# A nanobody against the helix and strand edge of a MaoC family dehydratase

An arginine on a helix was the most distinctive residue of this site, offering both a charge to pair with and a long stem to pack against. It belonged to the target, a MaoC family dehydratase from a Cyclobacteriaceae bacterium. All structures and binding outcomes here were predicted computationally, and none was measured.

Target: MVSSFAKEAGDMNPLHHDEDIASKSVYKQLIASGPHTTSLLMGAVATRFSEMGPMVGLEFSFRFRKAISASEQIKIELLVVNVTEHARLGGYLVDLRGRIQKEDGTTALGAKGLILLRNN

Starting nanobody: EVQLVESGGGLVQAGDSLRLSCTASGRIFSIFDMAWFRQAPGKEREFVSVIYWLTGRTDYADSVRGRFSISADSAKNTVYLQMNSLKPEDTAVYYCAVELLDRLRVTDGGERSYHWGQGTQVTVSS

Structure prediction before any mutation:
């Protein structure tokens, strides 16, 4: 999953593909690529908020804190920090924070997001 | 520290109606959804109905669609389940659940971050 995703995203960094290079690195194993981890978080946002109604992502920013190994389980947590009704757009601007948490509870990826959630 | 208080369960006959209510209290910053689930003896807990707090959108399990109606009083953090045309198959413990906007969890495998009530028994005799 990690290596094939990195390849499809055009990320050929050996840390995502080459077990010999990865095992000799400070990480000791293959790690997930940035496009992979950000796509998982953005997918979680879309999956959860589309339950409420049609939605589009407007802006996302990410901060990479720690590597995520190919084998570890992760948790994605989302927090809404503000909601603004927007009559002209016919919905709500939702300002959110997200994180990917490693098995040990530490944050590997932080995110800020802005989405538009429509009433219809 | 979120608490859910369900009420309205009881014993009724087939064809009767009941109205369940559930109030969420404690440290509630904002609600994403409130939902009803039920568990019959010897069966797994199953989804019944959900209402999304921001948009008012609702959804229902196929087995109750058209007979049950979910609604909310957002000012009181309270959800209602109007259950009409009750059948013996609706006999179960009914659980209220709430998912908060400030603690949405999505992992591979799809676990929701619900807080659960204690449940209220609904018994429908034939």
């Amino acid at each position: 999953m990690v290596s094939s995703f990195a390849k499809e995203a055009g990320d050929m960094n050996p840390l995502h593909h080459d077990e010999d290079i990865a095992s000799k690195s400070v990480y000791k194993q293959l790690i997930a690529s940035g496009p992979h981890t950000t796509s998982l978080l953005m997918g979680a946002v879309a999956t959860r908020f589309s339950e409420m109604g049609p939605m589009v992502g407007l802006e996302f920013s990410f901060r990479f804190r720690k590597a995520i190994s190919a084998s570890e389980q992760i948790k994605i947590e989302l927090l809404v920090v503000n909601v603004t009704e927007h009559a002209r757009l016919g919905g709500y601007l939702v300002d959110l924070r997200g994180r990917i948490q490693k098995e040990d509870g530490t944050t590997a990826l932080g995110a800020k997001g802005l989405i538009l959630l429509r009433n219809n | 520290e979120v608490q859910l208080v369900e009420s309205g369960g009881g014993l009724v006959q087939a064809g009767d109606s009941l109205r369940l209510s559930c109030t969420a209290s404690g440290r509630i910053f904002s609600i994403f959804d409130m939902a009803w689930f039920r568990q019959a003896p010897g069966k797994e807990r199953e989804f019944v109905s959900v209402i999304y707090w921001l948009t008012g959108r609702t959804d229902y399990a196929d087995s109750v669609r058209g007979r049950f109606s979910i609604s909310a009083d957002s000012a009181k953090n309270t959800v209602y389940l109007q259950m009409n045309s009750l059948k013996p198959e609706d006999t179960a413990v009914y659980y209220c659940a709430v998912e908060l906007l400030d603690r949405l969890r999505v992992t591979d495998g799809g676990e929701r971050s619900y807080h659960w009530g204690q449940g209220t028994q609904v018994t429908v005799s034939s």

Numbering is sequential along each chain, with no antibody scheme. The arginine, target R48, formed a salt bridge with binder E99. CDR1 and CDR2 gathered around target M52, while CDR3 made backbone hydrogen bonds to target I76, L78 and V80. Each mutant was built on the best design so far, the incumbent, and compared with it.

## CDR3 and the helix face

The first mutant combined L to R at position 101, R to I at 105, V to Y at 106 and D to G at 108. Binder L101 had touched target V80, R105 had paired with target E77, and V106 had packed on target A44 and R48. D108 had no steady contact.

The set was predicted to enhance affinity and became the incumbent. Binder I105 gave up the salt bridge but gained a backbone hydrogen bond to target R48, while Y106 extended its packing to target T47 and I76. The ring may have covered the helix better, though no edit was isolated.

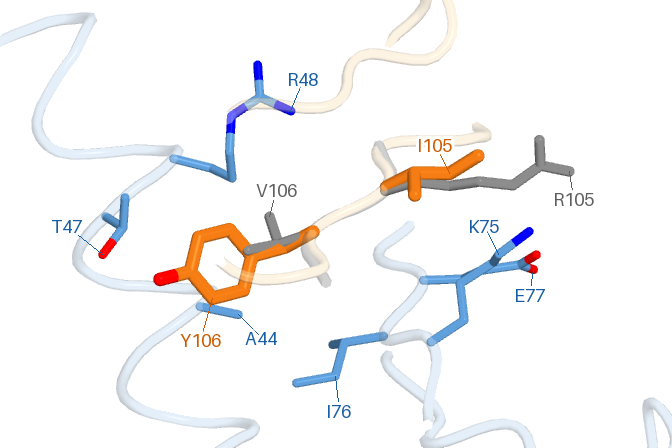
V to Y at 106 and R to I at 105 near target A44, T47, R48 and E77, with old side chains gray, new ones orange and target residues blue. In every panel, a dashed line is a polar contact in that particular model; only those that persist from model to model count as bonds in the text.

Next came Y to R at position 52, T to Y at 107 and R to K at 112. Binder Y52 had lain on target E51 and M52, T107 on target K75, and R112 had paired with target E51. This mutant was expected to bind far less tightly. No reliable pose emerged to show why.

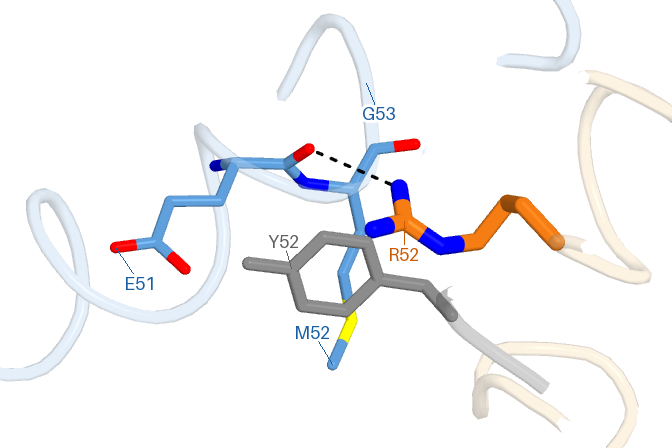
Y to R at 52 beside target E51, M52 and G53.

## CDR1 and the rim near target Y92

F to G at position 29 removed a ring with no steady target contact. It seemed to leave predicted affinity higher and was kept. The glycine made no steady contact either, so any explanation, such as a more accommodating loop shape, is a guess.

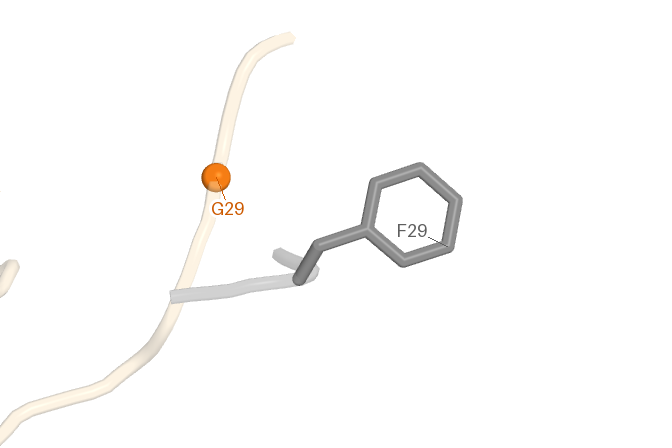
F to G at 29, with no target residue close enough to draw.

I to T at position 28 came with D to A at 33 and T to L at 55. Binder I28 had no steady contact, D33 grazed target R48, and T55 hydrogen-bonded to the target M52 backbone while packing on M52 and L117.

Together they improved modelled affinity and were carried forward. Binder L55 now rested on target Y92, and L104 gained packing on target R48. Leucine against an aromatic ring may have repaid the lost hydrogen bond, but the other edits could have contributed.

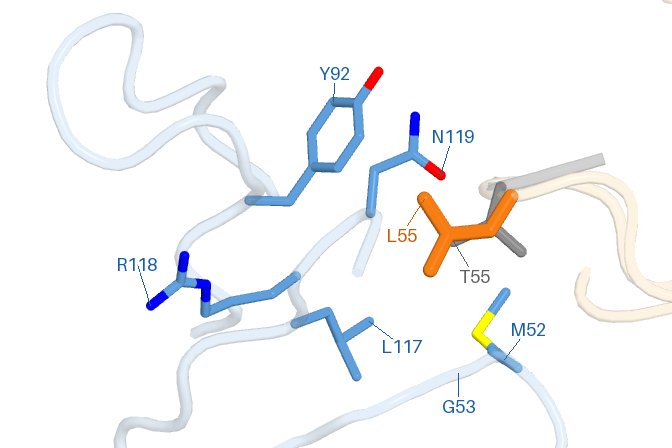
T to L at 55 among target M52, Y92 and L117.

The following mutant carried F to Y at position 32, L to M at 55, L to Y at 104 and I to K at 105. Binder F32 had packed on target F49 and M52, L55 on Y92, and L104 on R48, F49 and L78. The I105 backbone had bonded to target R48.

The change hurt predicted binding badly. Binder Y32 gained hydrogen bonds and M55 reached further, but both new tyrosines lost target F49, and the backbone bond to target V80 disappeared. Hydroxyls may have suited this greasy patch poorly.

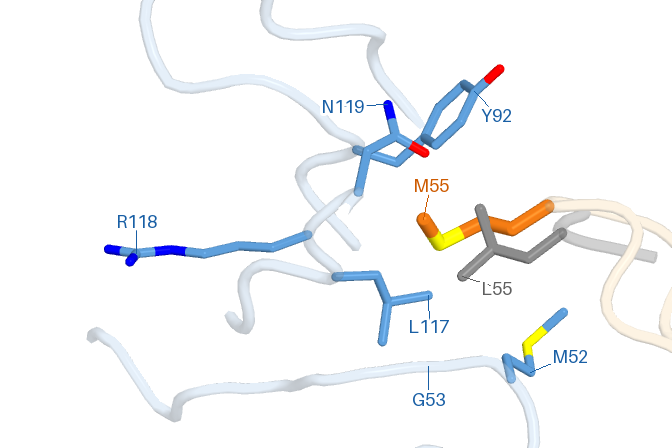
L to M at 55 near target Y92, L117, R118 and N119.

F to S at position 32 then replaced that same ring alone. With serine there, computed affinity fell steeply. It only brushed target M52, and binder L54 lost that methionine too. The phenylalanine probably filled the space against target F49 and M52 and supported its neighbors.

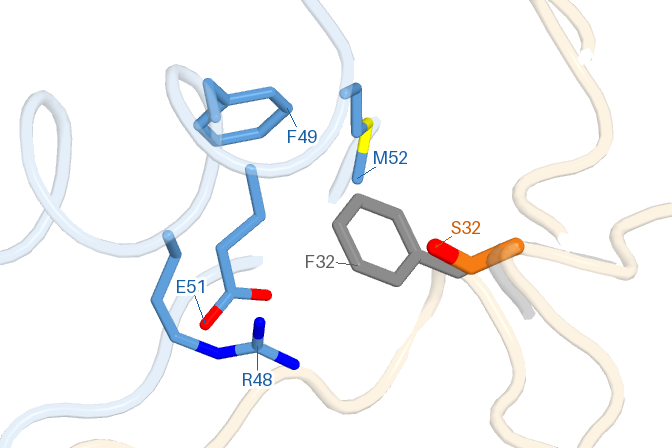
F to S at 32 facing target R48, F49, E51 and M52.

## The strand edge and the patch around target M52

Another mutant joined L to F at position 55, R to K at 101, L to K at 104 and Y to F at 106. The old residues had touched target Y92, V80, the F49 patch and the helix around A44, respectively. It was predicted to reduce affinity sharply and gave no trustworthy pose. Lysine in the nonpolar seat at 104 was one plausible cause.

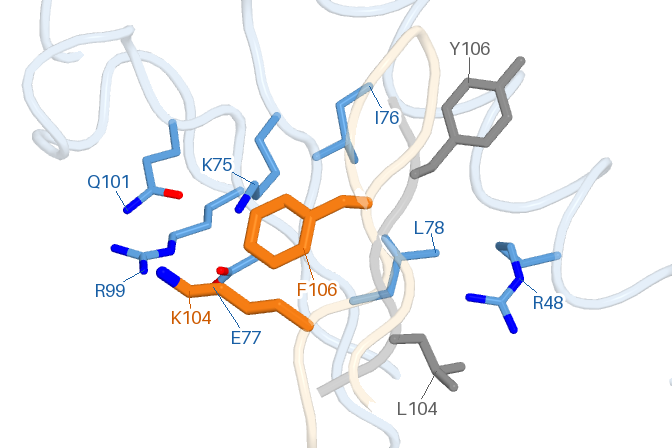
Y to F at 106 and L to K at 104, laid onto the incumbent's pose near target R48, I76, E77 and L78.

Y to L at position 52, R to F at 101 and I to R at 105 altered residues touching target E51 and M52, V80, and R48, respectively. The mutant was expected to bind much less tightly. Its placement was too uncertain to assign blame.

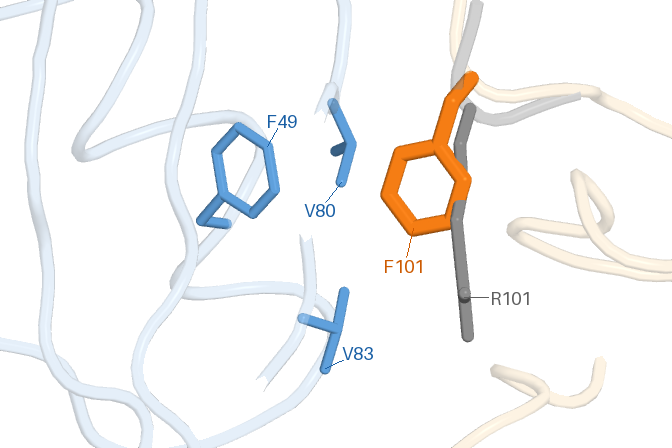
R to F at 101, laid onto the incumbent's pose near target F49, V80 and V83.

Then came L to W at position 54, R to M at 101, L to F at 104 and E to W at 111. Binder L54 had packed on target M52, V83 and Y92, R101 on V80, and L104 on R48, F49 and L78. E111 had no steady partner.

These seemed to leave modelled affinity far lower. Binder M101 and W111 found new packing, but backbone bonds to target V80 and R48 vanished, and Y106 left target A44. The extra bulk may have pushed CDR3 out of position.

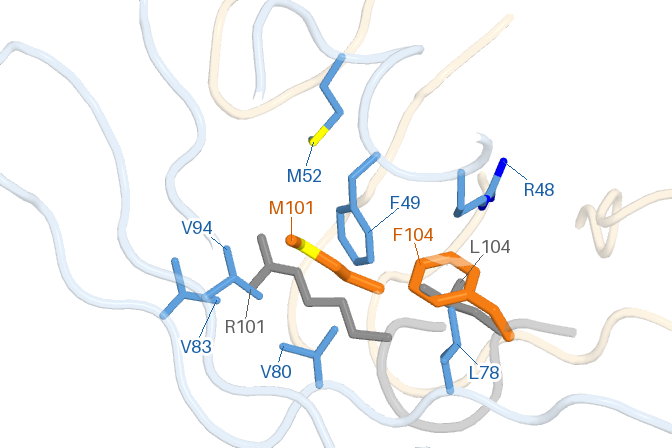
L to F at 104 and R to M at 101 near target F49, M52, L78 and V80.

Within CDR2, Y to P at position 52, L to M at 54 and L to A at 55 replaced the cover over target E51, M52, V83 and Y92. This greatly weakened predicted affinity, with no dependable pose. Proline might have distorted the loop, and alanine offered little packing surface.

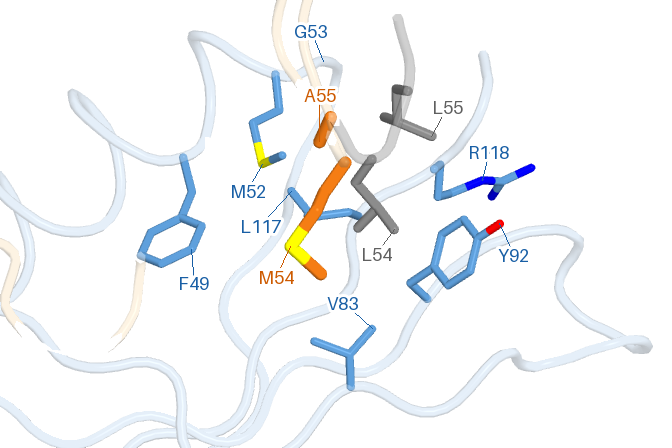
L to A at 55 and L to M at 54, laid onto the incumbent's pose near target M52, V83 and Y92.

F to L at position 32, Y to L at 52 and R to P at 57 all changed residues packed on target M52. Binder R57 had also bonded to the target E51 backbone. The change hurt computed binding severely and left the pose unresolved. Losing both rings around the methionine may have mattered, as may the proline.

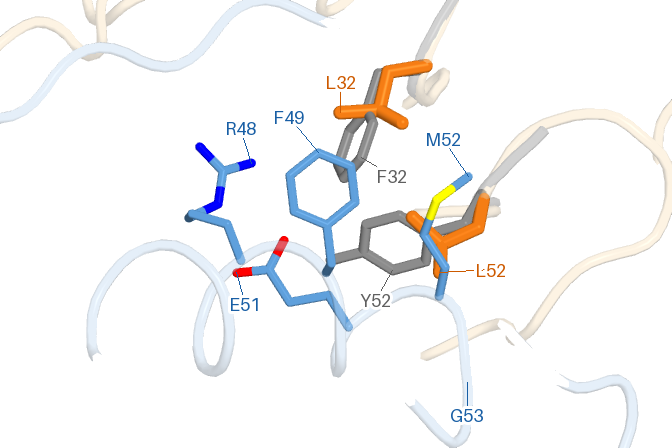
F to L at 32 and Y to L at 52, laid onto the incumbent's pose near target F49, E51 and M52.

## The glutamates, target E77 and E51

R to T at position 103 replaced an arginine that paired with target E77 while lying near the like-charged K75. With this edit alone, predicted affinity dropped a long way. The threonine merely skimmed target L78, and binder L104 lost its packing on target R48. Either that or the missing salt bridge could have mattered in this background.

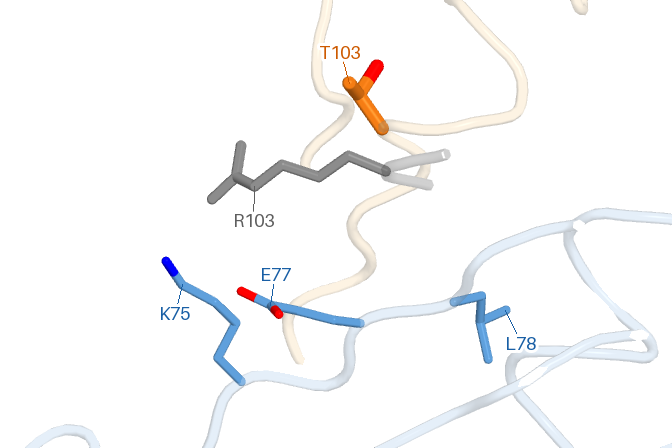
R to T at 103 beside target K75, E77 and L78.

The next mutant had Y to R at position 52, L to F at 55, R to H at 101 and D to F at 102. The old residues had touched target E51 and M52, Y92, V80 and, faintly, L78 and L79, respectively.

It was predicted to reduce affinity greatly. Binder R52 formed a salt bridge with target E51, but the pose shifted, losing the V80 backbone bond and binder L104's contact with target F49. The new charge pair apparently could not compensate.

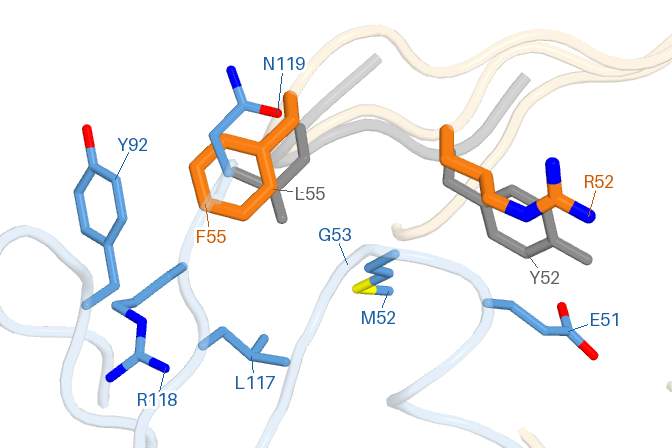
L to F at 55 and Y to R at 52 near target E51, M52, Y92 and L117.

Y to W at position 52 accompanied E to Y at 99 and R to S at 103. Binder Y52 had covered target E51 and M52, while E99 and R103 had paired with target R48 and E77. The mutant was expected to bind far less tightly. Removing both salt bridges was a possible reason, but there was no credible pose to check.

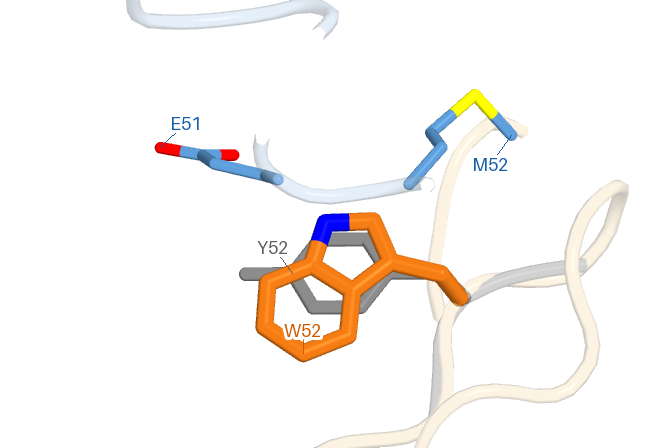
Y to W at 52, laid onto the incumbent's pose beside target E51 and M52.

R to T at position 103 returned, again removing the pairing with target E77, now with S to G at 30, where serine had no steady contact. The pair seemed to leave predicted affinity higher and became the incumbent.

The contact changes matched those of threonine alone, and glycine found no steady partner. Only position 30 separated these mutants, so it presumably acted indirectly, perhaps through CDR1 shape. The E77 salt bridge was evidently dispensable here.

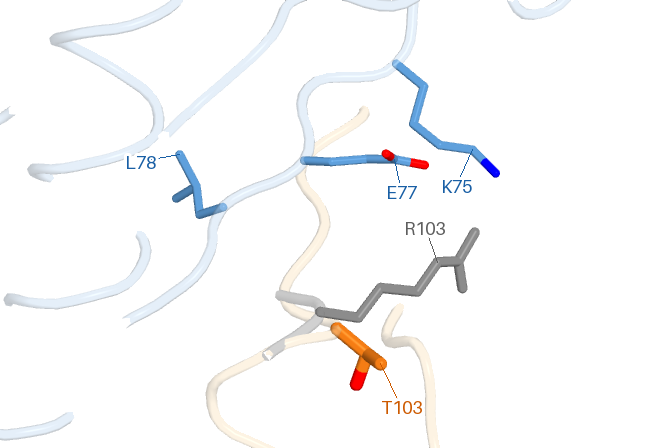
R to T at 103 near target K75, E77 and L78.

## CDR2 at the end of the helix

L to T at position 55, I to R at 105 and Y to V at 106 restored starting residues, alongside D to G at 102. Binder L55 had packed on target Y92 and N119, I105 had bonded to R48, Y106 had covered the helix, and D102 had grazed L78 and L79.

The set weakened modelled affinity considerably. Binder T55 regained its hydrogen bond to target M52 but left Y92, and V106 lost target T47. This fitted a preference for broader packing at 55 and 106, without proving either.

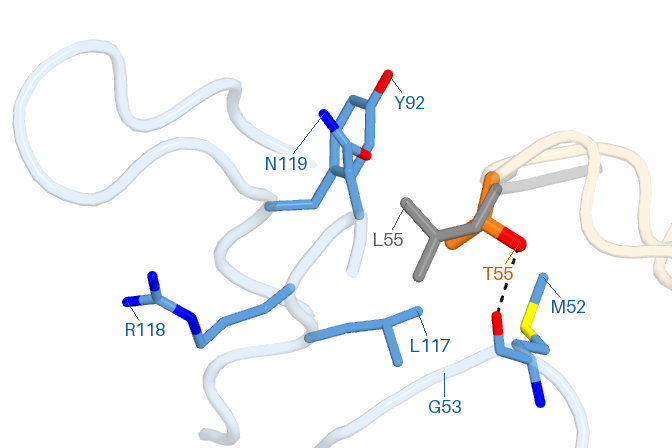
L to T at 55 among target M52, Y92, L117 and N119.

Y to L at position 52, L to I at 55 and T to V at 107 changed residues resting on target E51 and M52, Y92 and N119, and K75, respectively. The change hurt predicted binding heavily and yielded no convincing pose. Like every mutant with leucine at 52, it included other edits that could share the blame.

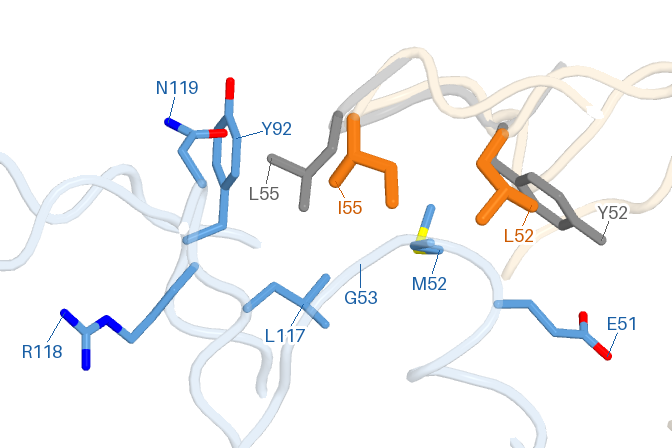
L to I at 55 and Y to L at 52, laid onto the incumbent's pose near target E51, M52 and Y92.

Y to R at position 52 was also tried alone, replacing the ring over target E51 and M52. With arginine there, computed affinity fell sharply. It still packed on both residues but formed no salt bridge. The contact partners did not explain the loss, though a rigid ring may fit here better than a flexible, charged chain.

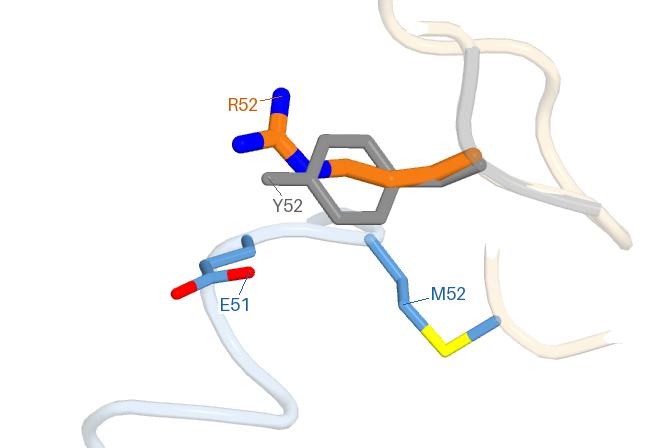
Y to R at 52 against target E51 and M52.

## What this target wants

The best design was the incumbent that gained G30 and T103. It also carried T28, G29, A33, L55, R101, I105, Y106 and G108, had a confidently modelled interface, and was predicted to bind far better than the start.

Final nanobody: EVQLVESGGGLVQAGDSLRLSCTASGRTGGIFAMAWFRQAPGKEREFVSVIYWLLGRTDYADSVRGRFSISADSAKNTVYLQMNSLKPEDTAVYYCAVELRDTLIYTGGGERSYHWGQGTQVTVSS

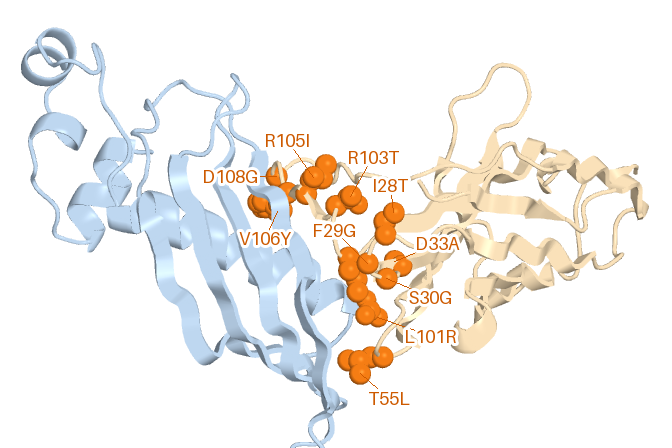
The final complex, with the target pale blue, the binder pale orange and side chains that differ from the start as orange spheres.

The predictions favored aromatic cover around target M52, from binder F32 and Y52, the clearest preferences from single edits. With less direct evidence, they favored leucines at binder 54 and 55 against target Y92, leucine at 104 against target F49 and L78, and tyrosine at 106 against the helix.

The favored designs kept backbone bonds from binder 101, 104 and 106 to target V80, L78 and I76, plus salt bridges from binder E99 to target R48 and binder R112 to target E51. Glycines at binder 29 and 30 helped predicted binding without steady target contact, and threonine at 103 was favored only alongside G30.

The predictions argued against serine at binder 32, arginine at 52, and bulky combinations that bought extra contacts at the expense of the backbone pairing along the target's strand.